The target was a transcriptional antiterminator from Hahella, possibly a single domain of it.

Target sequence: MTSDYKPITCDRHDFLEIACLYHYDITIETIDEQRIRGQAVTTRTLADKTEWLVYKCDDSTRQIHLDRIKAITPLAPMARFQRQNIN

Starting nanobody, numbered sequentially along the chain: QVQLVESGGGLVQPGGSLRLSCAASGSSVALHRVGWYRQAPGEQRESVASMSLLGRTNYADSVKGRFTISRDNAKNTVALQMNSLKPEDTAVYYCHAYEYYNNRRLDYWGQGTQVTVSS

A model of the two together, with the target as the first chain:
Amino acid sequence: MTSDYKPITCDRHDFLEIACLYHYDITIETIDEQRIRGQAVTTRTLADKTEWLVYKCDDSTRQIHLDRIKAITPLAPMARFQRQNIN
Amino acid sequence: QVQLVESGGGLVQPGGSLRLSCAASGSSVALHRVGWYRQAPGEQRESVASMSLLGRTNYADSVKGRFTISRDNAKNTVALQMNSLKPEDTAVYYCHAYEYYNNRRLDYWGQGTQVTVSS
């Protein structure tokens, strides 16, 4: 499936964007081994060029720095992907 | 299953403009990343511009400020506006997209459209 082009690294953000587009409920595993559950909303890039995942937890909107995310796992069994490493 | 069909290539003088278009058809609706590659004779195929599912763009340094990628989700098309064309932009331009299905990455390529920039 890969063609003869210059190496295209997998953009680890790909699965975050899918989760946001379809508003998946996900488990976020952090690099320090914590688990956060939330509904993916969008990604943001701040003025300092840092990138964040915006998610809903209960009735509040929260965000997490992309570099802090080890993996995400959609909760629905028919999601377009299973557990994926981000970092 | 997914088919990509390019259009808009041709012959143009240096400094001119062209707009490439890529129509996507098939069973996959939400292509994760769409974009354009090009290949000049004797060269490797290289990325020119791409746009992610949520609209994040990447451009090759050689085309920044001259090329603009856009996406029309209603028409299932992606376009590349090429301004201030130079002879070194001469290449076959390929539409490219990929999606994920069951954790597998599936890449799709168009057949290519020739762009020639010459006096």

All structures and effects on binding described here were computational predictions, and none was measured.

## Mutant 1: position 31

With L changed to G at position 31, the binder was predicted to bind far more readily. This CDR1 leucine had made no steady contact, and glycine only grazed target L21 and Y22. The gains lay elsewhere: binder R33 formed a salt bridge with target D14, and Y100 and N103 made backbone hydrogen bonds to target R80, although Y100 lost its bond to D14 and L53 its packing on target L21. Removing an idle side chain may have let the loops settle. The mutant became the incumbent, the best design so far.

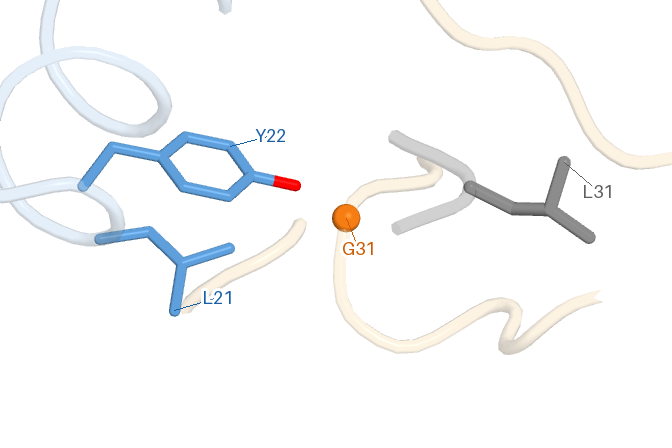
L to G at position 31 near target L21 and Y22, with the old side chain gray, the new one orange and target residues blue. Only one of the repeated predictions is pictured each time, with dashes for its possible hydrogen bonds; the text follows the consensus of the predictions, so the two can differ.

## Mutant 2: position 53

L to V at position 53: no change in predicted binding. The smaller CDR2 residue kept its backbone hydrogen bond and packing with target E17, while trading I18 for L21. One hydrophobic contact apparently replaced another, and the incumbent stayed.

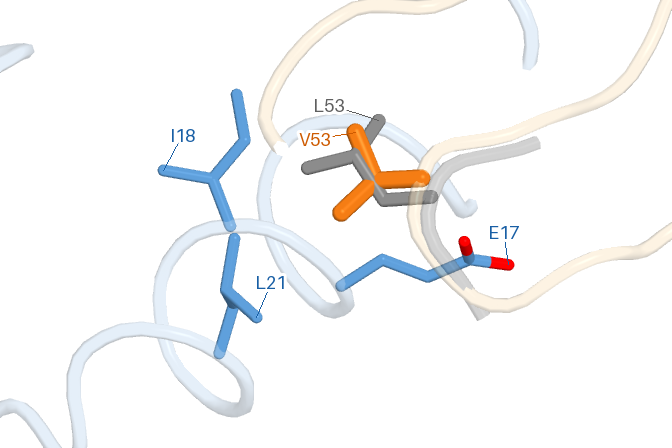
L to V at position 53, with target E17, I18 and L21.

## Mutant 3: position 52

Once S to G at position 52 was in place, the binder was expected to bind more tightly. Serine's hydrogen bond to target E17 disappeared, as did a backbone bond from binder L54. However, binder R33 gained a salt bridge to E17, L53 regained target L21, and framework Q44 packed against target Y5. Glycine plausibly gave the arginine access to the carboxylate. This mutation was carried forward.

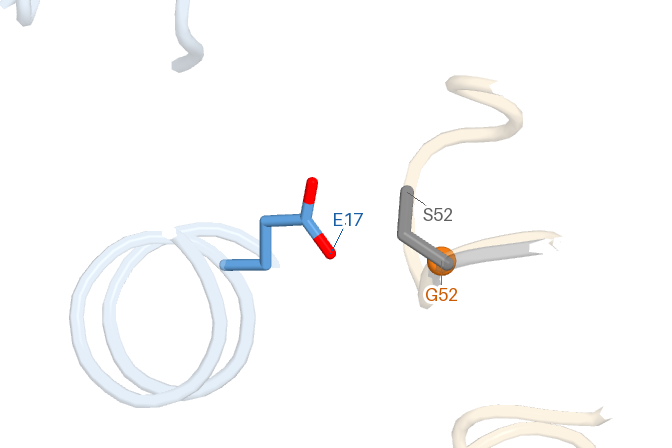
S to G at position 52, beside target E17.

## Mutant 4: position 98

Y to N at position 98: predicted binding deteriorated against the incumbent. The CDR3 tyrosine had packed on target D14 and hydrogen-bonded to both D14 and the backbone of D11. Asparagine, though polar, only brushed D14 and seemed too short to take over. The tyrosine was retained.

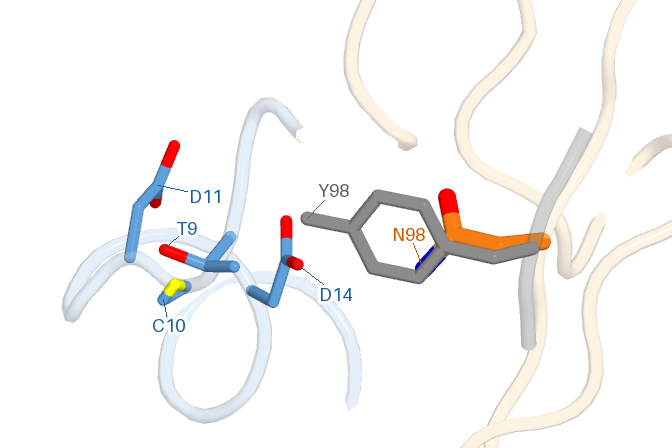
Y to N at position 98, with target T9, C10, D11 and D14.

## Mutant 5: positions 98 and 105

Given Y to S at position 98 and R to I at position 105, the binder was modelled as binding far less readily. Neither new residue held a steady contact, so tyrosine's bonds and arginine's light touch on target T9 and C10 were gone. Binder R33 also lost its salt bridge to target E17. The blame could not be divided between the mutations, and both were dropped.

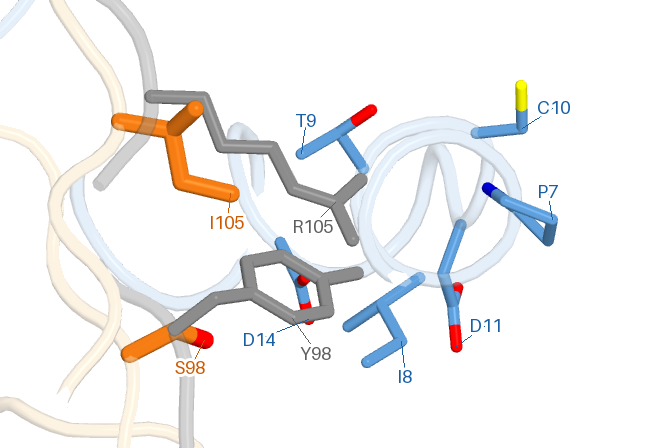
Y to S at position 98 and R to I at position 105, with target P7 through D11 and D14.

## Mutant 6: positions 98 and 107

Y to L at position 98 with D to E at position 107: an equivalent binder, by prediction. Leucine only skimmed target D11 and D14, and neither acid at 107 engaged the target. Binder R33 lost its bridge to target E17, but new hydrogen bonds from binder L54 to E17 and from Y100 to target D11 may have compensated. The incumbent stood.

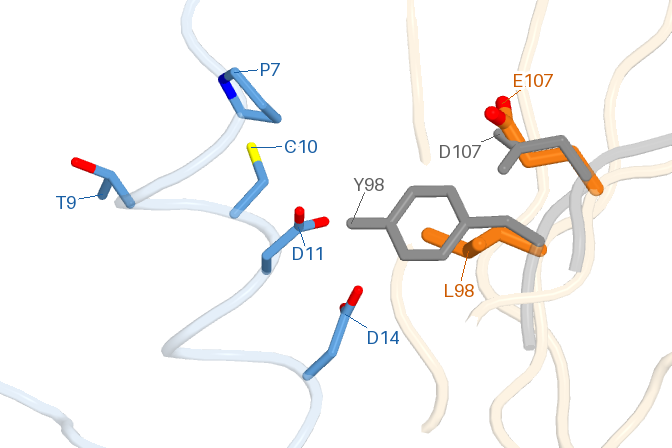
Y to L at position 98 and D to E at position 107, with target P7, T9, C10, D11 and D14.

## Mutant 7: position 101

After Y to F at position 101, computed binding was as before. Both rings made only glancing contact with target R80, suggesting that the hydroxyl contributed little. The mutation was not kept.

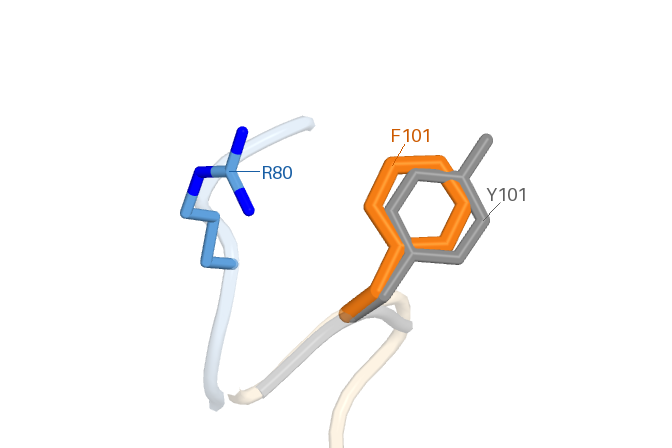
Y to F at position 101, near target R80.

## Mutant 8: position 98

Y to K at position 98: predicted binding held steady. Lysine replaced tyrosine's hydrogen bonds and packing with salt bridges to target D11 and D14. The pose shifted, and binder R105 took over R33's bridge to D11. A long, positive side chain evidently suited this acidic patch, but the incumbent was not displaced.

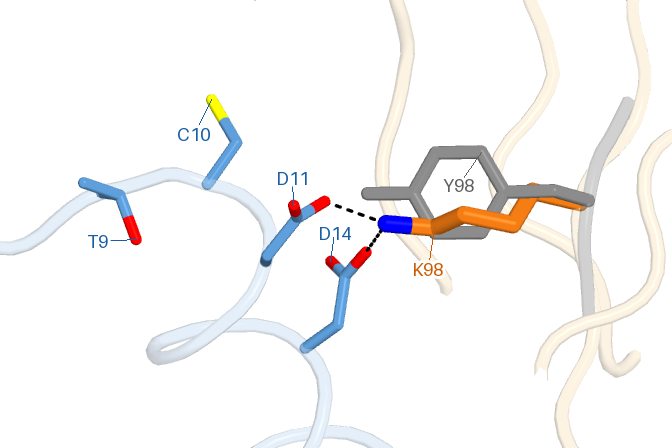
Y to K at position 98, with target T9, C10, D11 and D14.

## Mutant 9: positions 98 and 99

Carrying Y to A at position 98 and E to L at position 99, the binder was predicted to bind less readily. Alanine lost touch with the target, and leucine could not reproduce glutamate's salt bridge to target R80. Binder Y100's backbone bond to R80 and R33's bridge to target E17 also broke. Either mutation could have been responsible, and neither was kept.

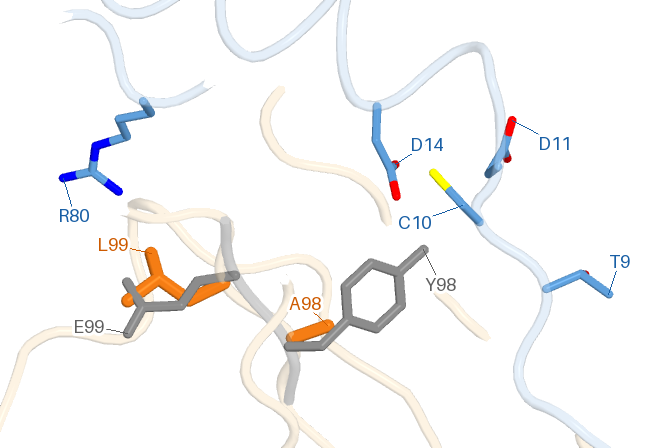
Y to A at position 98 and E to L at position 99, with target T9, C10, D11, D14 and R80.

## Mutant 10: position 103

N to S at position 103: no difference in expected binding. Serine preserved the hydrogen bonds to the backbone of target R80 and Q82, but gave up packing on F81 and Q82 and a bond to Q84. Meanwhile, binder R56 swapped target E51 for D11 and E17. The bonds to the target's backbone may have been what mattered here. The incumbent remained.

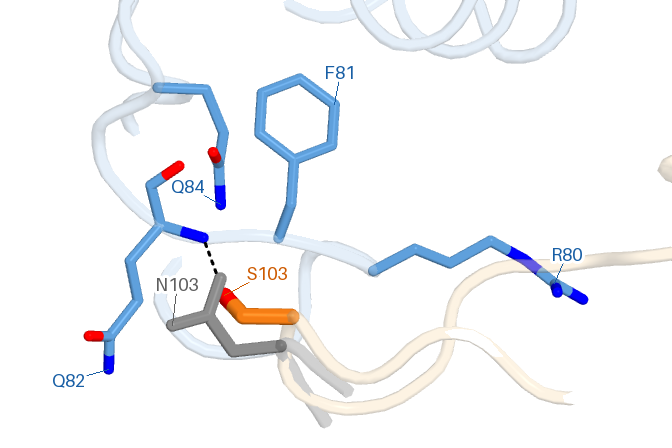
N to S at position 103, with target R80, F81, Q82 and Q84.

## Mutant 11: positions 31 and 54

Once G to D at position 31 and L to I at position 54 were introduced, the binder was modelled as binding far more loosely. Aspartate gained a hydrogen bond to target Y22 and a salt bridge to R80. Isoleucine kept leucine's packing on target E17, C20 and L21 and added T43. These apparently favorable contacts did not explain the decline, and the pair was discarded.

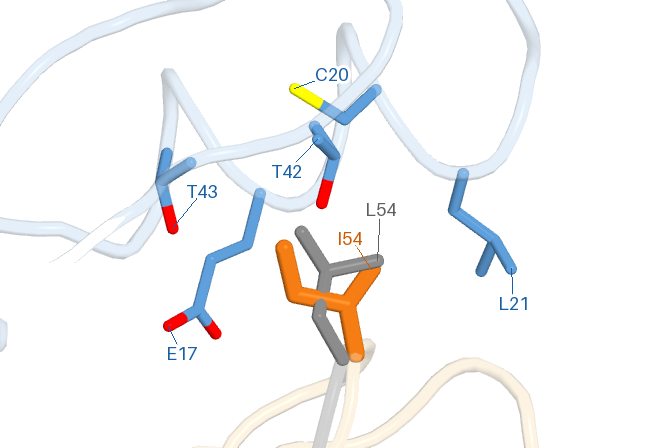
L to I at position 54, with target E17, C20, L21, T42 and T43.

## Mutant 12: positions 53 and 98

L to V at position 53 with Y to A at position 98: computed binding fell below the incumbent's. Valine preserved leucine's contacts with target E17, I18 and L21, whereas alanine made no lasting contact and binder R33 again lost its bridge to E17. Since valine had been neutral in an earlier background, alanine was the likelier cause. Neither went forward.

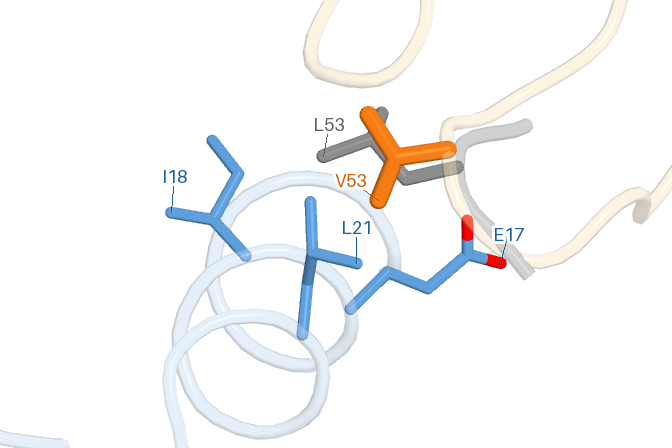
L to V at position 53, with target E17, I18 and L21.

## Mutant 13: position 33

With R changed to G at position 33, the binder was expected to bind far less readily. This CDR1 arginine had formed salt bridges with target D11, D14 and E17, all of which vanished. Binder L53's packing on E17 and Y98's bond to the D11 backbone went too. The single mutation pointed to arginine as an anchor in the acidic patch, and it was retained.

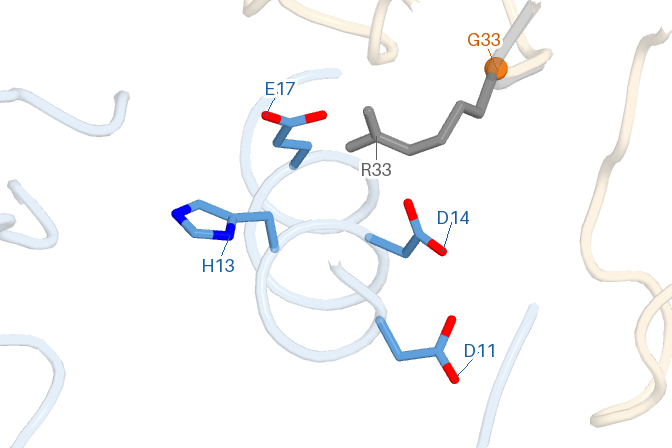
R to G at position 33, with target D11, H13, D14 and E17.

## Mutant 14: positions 33 and 52

R to T at position 33 with G to N at position 52: a much worse binder, as modelled. Threonine only grazed target D14 and E17. Asparagine packed against E17 and hydrogen-bonded to it, while binder L53 lost its own bond there. A neutral donor apparently could not replace arginine's charge, although asparagine's own effect was not isolated. The incumbent was unchanged.

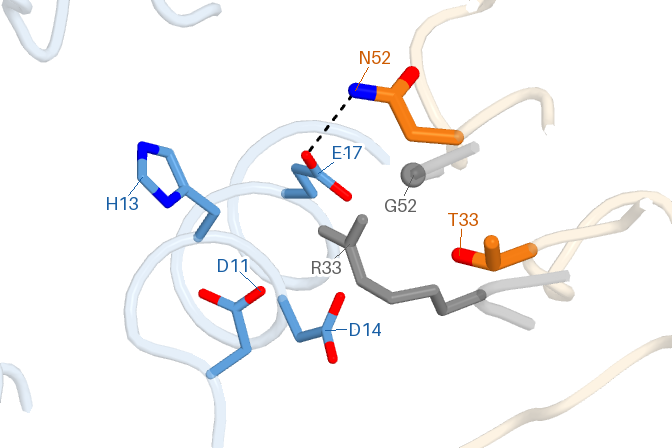
R to T at position 33 and G to N at position 52, with target D11, H13, D14 and E17.

## Mutant 15: positions 33 and 54

After R to H at position 33 and L to R at position 54, predicted binding was far looser. Histidine, shorter and usually uncharged, made only faint contact with target D14. The new arginine hydrogen-bonded to target T42 but abandoned leucine's packing on C20 and L21. Losing R33's salt bridges could have been enough, so the cost at 54 was unclear. Both mutations were set aside.

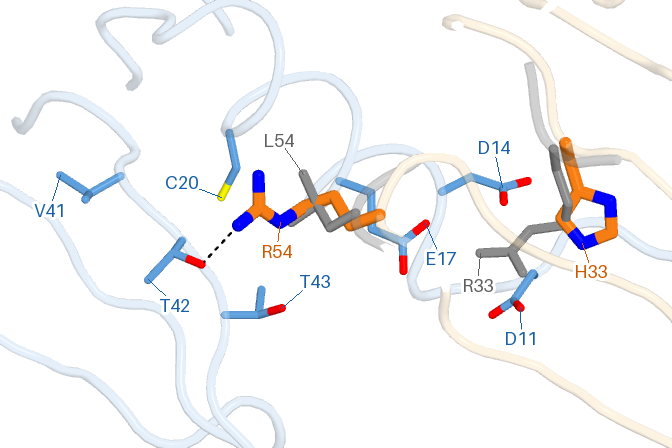
R to H at position 33 and L to R at position 54, with target D11, D14, E17, C20 and V41 through T43.

## Mutant 16: positions 100 and 101

Y to I at position 100 with Y to V at position 101: predicted binding improved over the incumbent. Isoleucine left target D14, kept the packing on F15 and I18 and the backbone bond to R80, and reached I8 and C10. Binder Y98 also gained packing on C10, while V101 remained marginal beside R80. A branched aliphatic side chain may have fitted this hydrophobic patch better, though the mutations were not tested separately. Both entered the new incumbent.

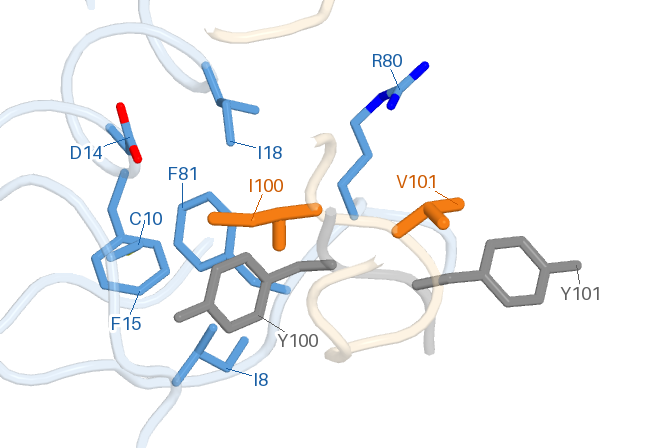
Y to I at position 100 and Y to V at position 101, with target I8, C10, D14, F15, I18, R80 and F81.

## Mutant 17: position 31

Given G to N at position 31, the binder was computed to bind as before. Asparagine packed against target Y22 and hydrogen-bonded to it, while binder L53 lost target L21. The position thus tolerated a small, neutral, polar side chain, but glycine stayed.

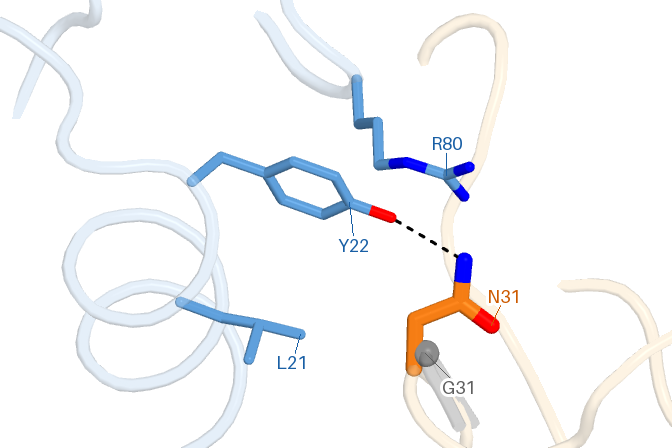
G to N at position 31, with target L21, Y22 and R80.

## Mutant 18: position 53

L to Y at position 53: no change in predicted binding. Tyrosine kept leucine's contacts and added target D14. Binder G31 gained a backbone bond to target R80, but E99's salt bridge and I100's backbone bond to that residue were lost. Gains and losses seemed to cancel, and leucine was retained.

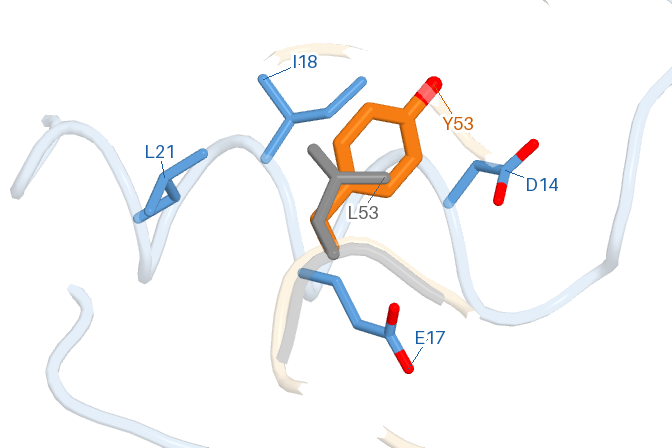
L to Y at position 53, with target D14, E17, I18 and L21.

## The resulting design

The best design came from mutant 16 and differed from the start by G31, G52, I100 and V101. It was predicted to bind far better, with a confidently modelled interface.

Final sequence: QVQLVESGGGLVQPGGSLRLSCAASGSSVAGHRVGWYRQAPGEQRESVASMGLLGRTNYADSVKGRFTISRDNAKNTVALQMNSLKPEDTAVYYCHAYEIVNNRRLDYWGQGTQVTVSS

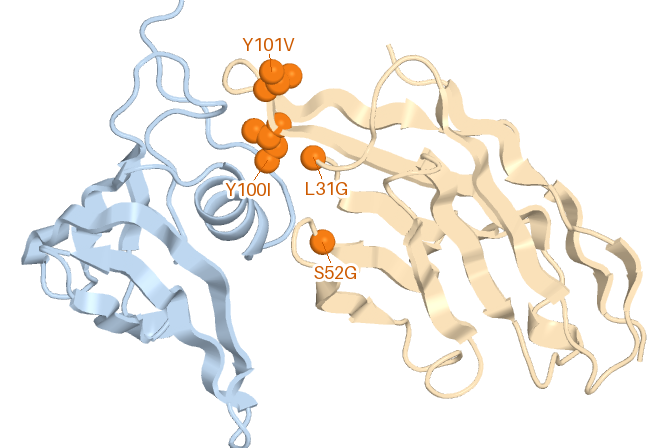
The final complex, with the target pale blue, the binder pale orange and side chains differing from the start as orange spheres.

Above all, the predictions favored arginine at binder position 33, facing target D11, D14 and E17, with glycine nearby at 52. Position 98 needed enough side chain to approach the same acids: tyrosine served, as did lysine and, in a double mutant, leucine. At 31, glycine was preferred to leucine, and asparagine was tolerated.

Around that charged center, the favored design placed I100 against target I8, C10, F15 and I18, and L54 against E17, C20 and L21. Binder position 53 accepted leucine, valine or tyrosine. CDR3 held target R80 through E99's salt bridge and backbone hydrogen bonds from I100, N102 and N103, with some side-chain freedom at 101 and 103.

The predictions argued against replacing R33, against short residues at 98, and against combining D31 with I54, whose extra contacts came with much weaker computed binding.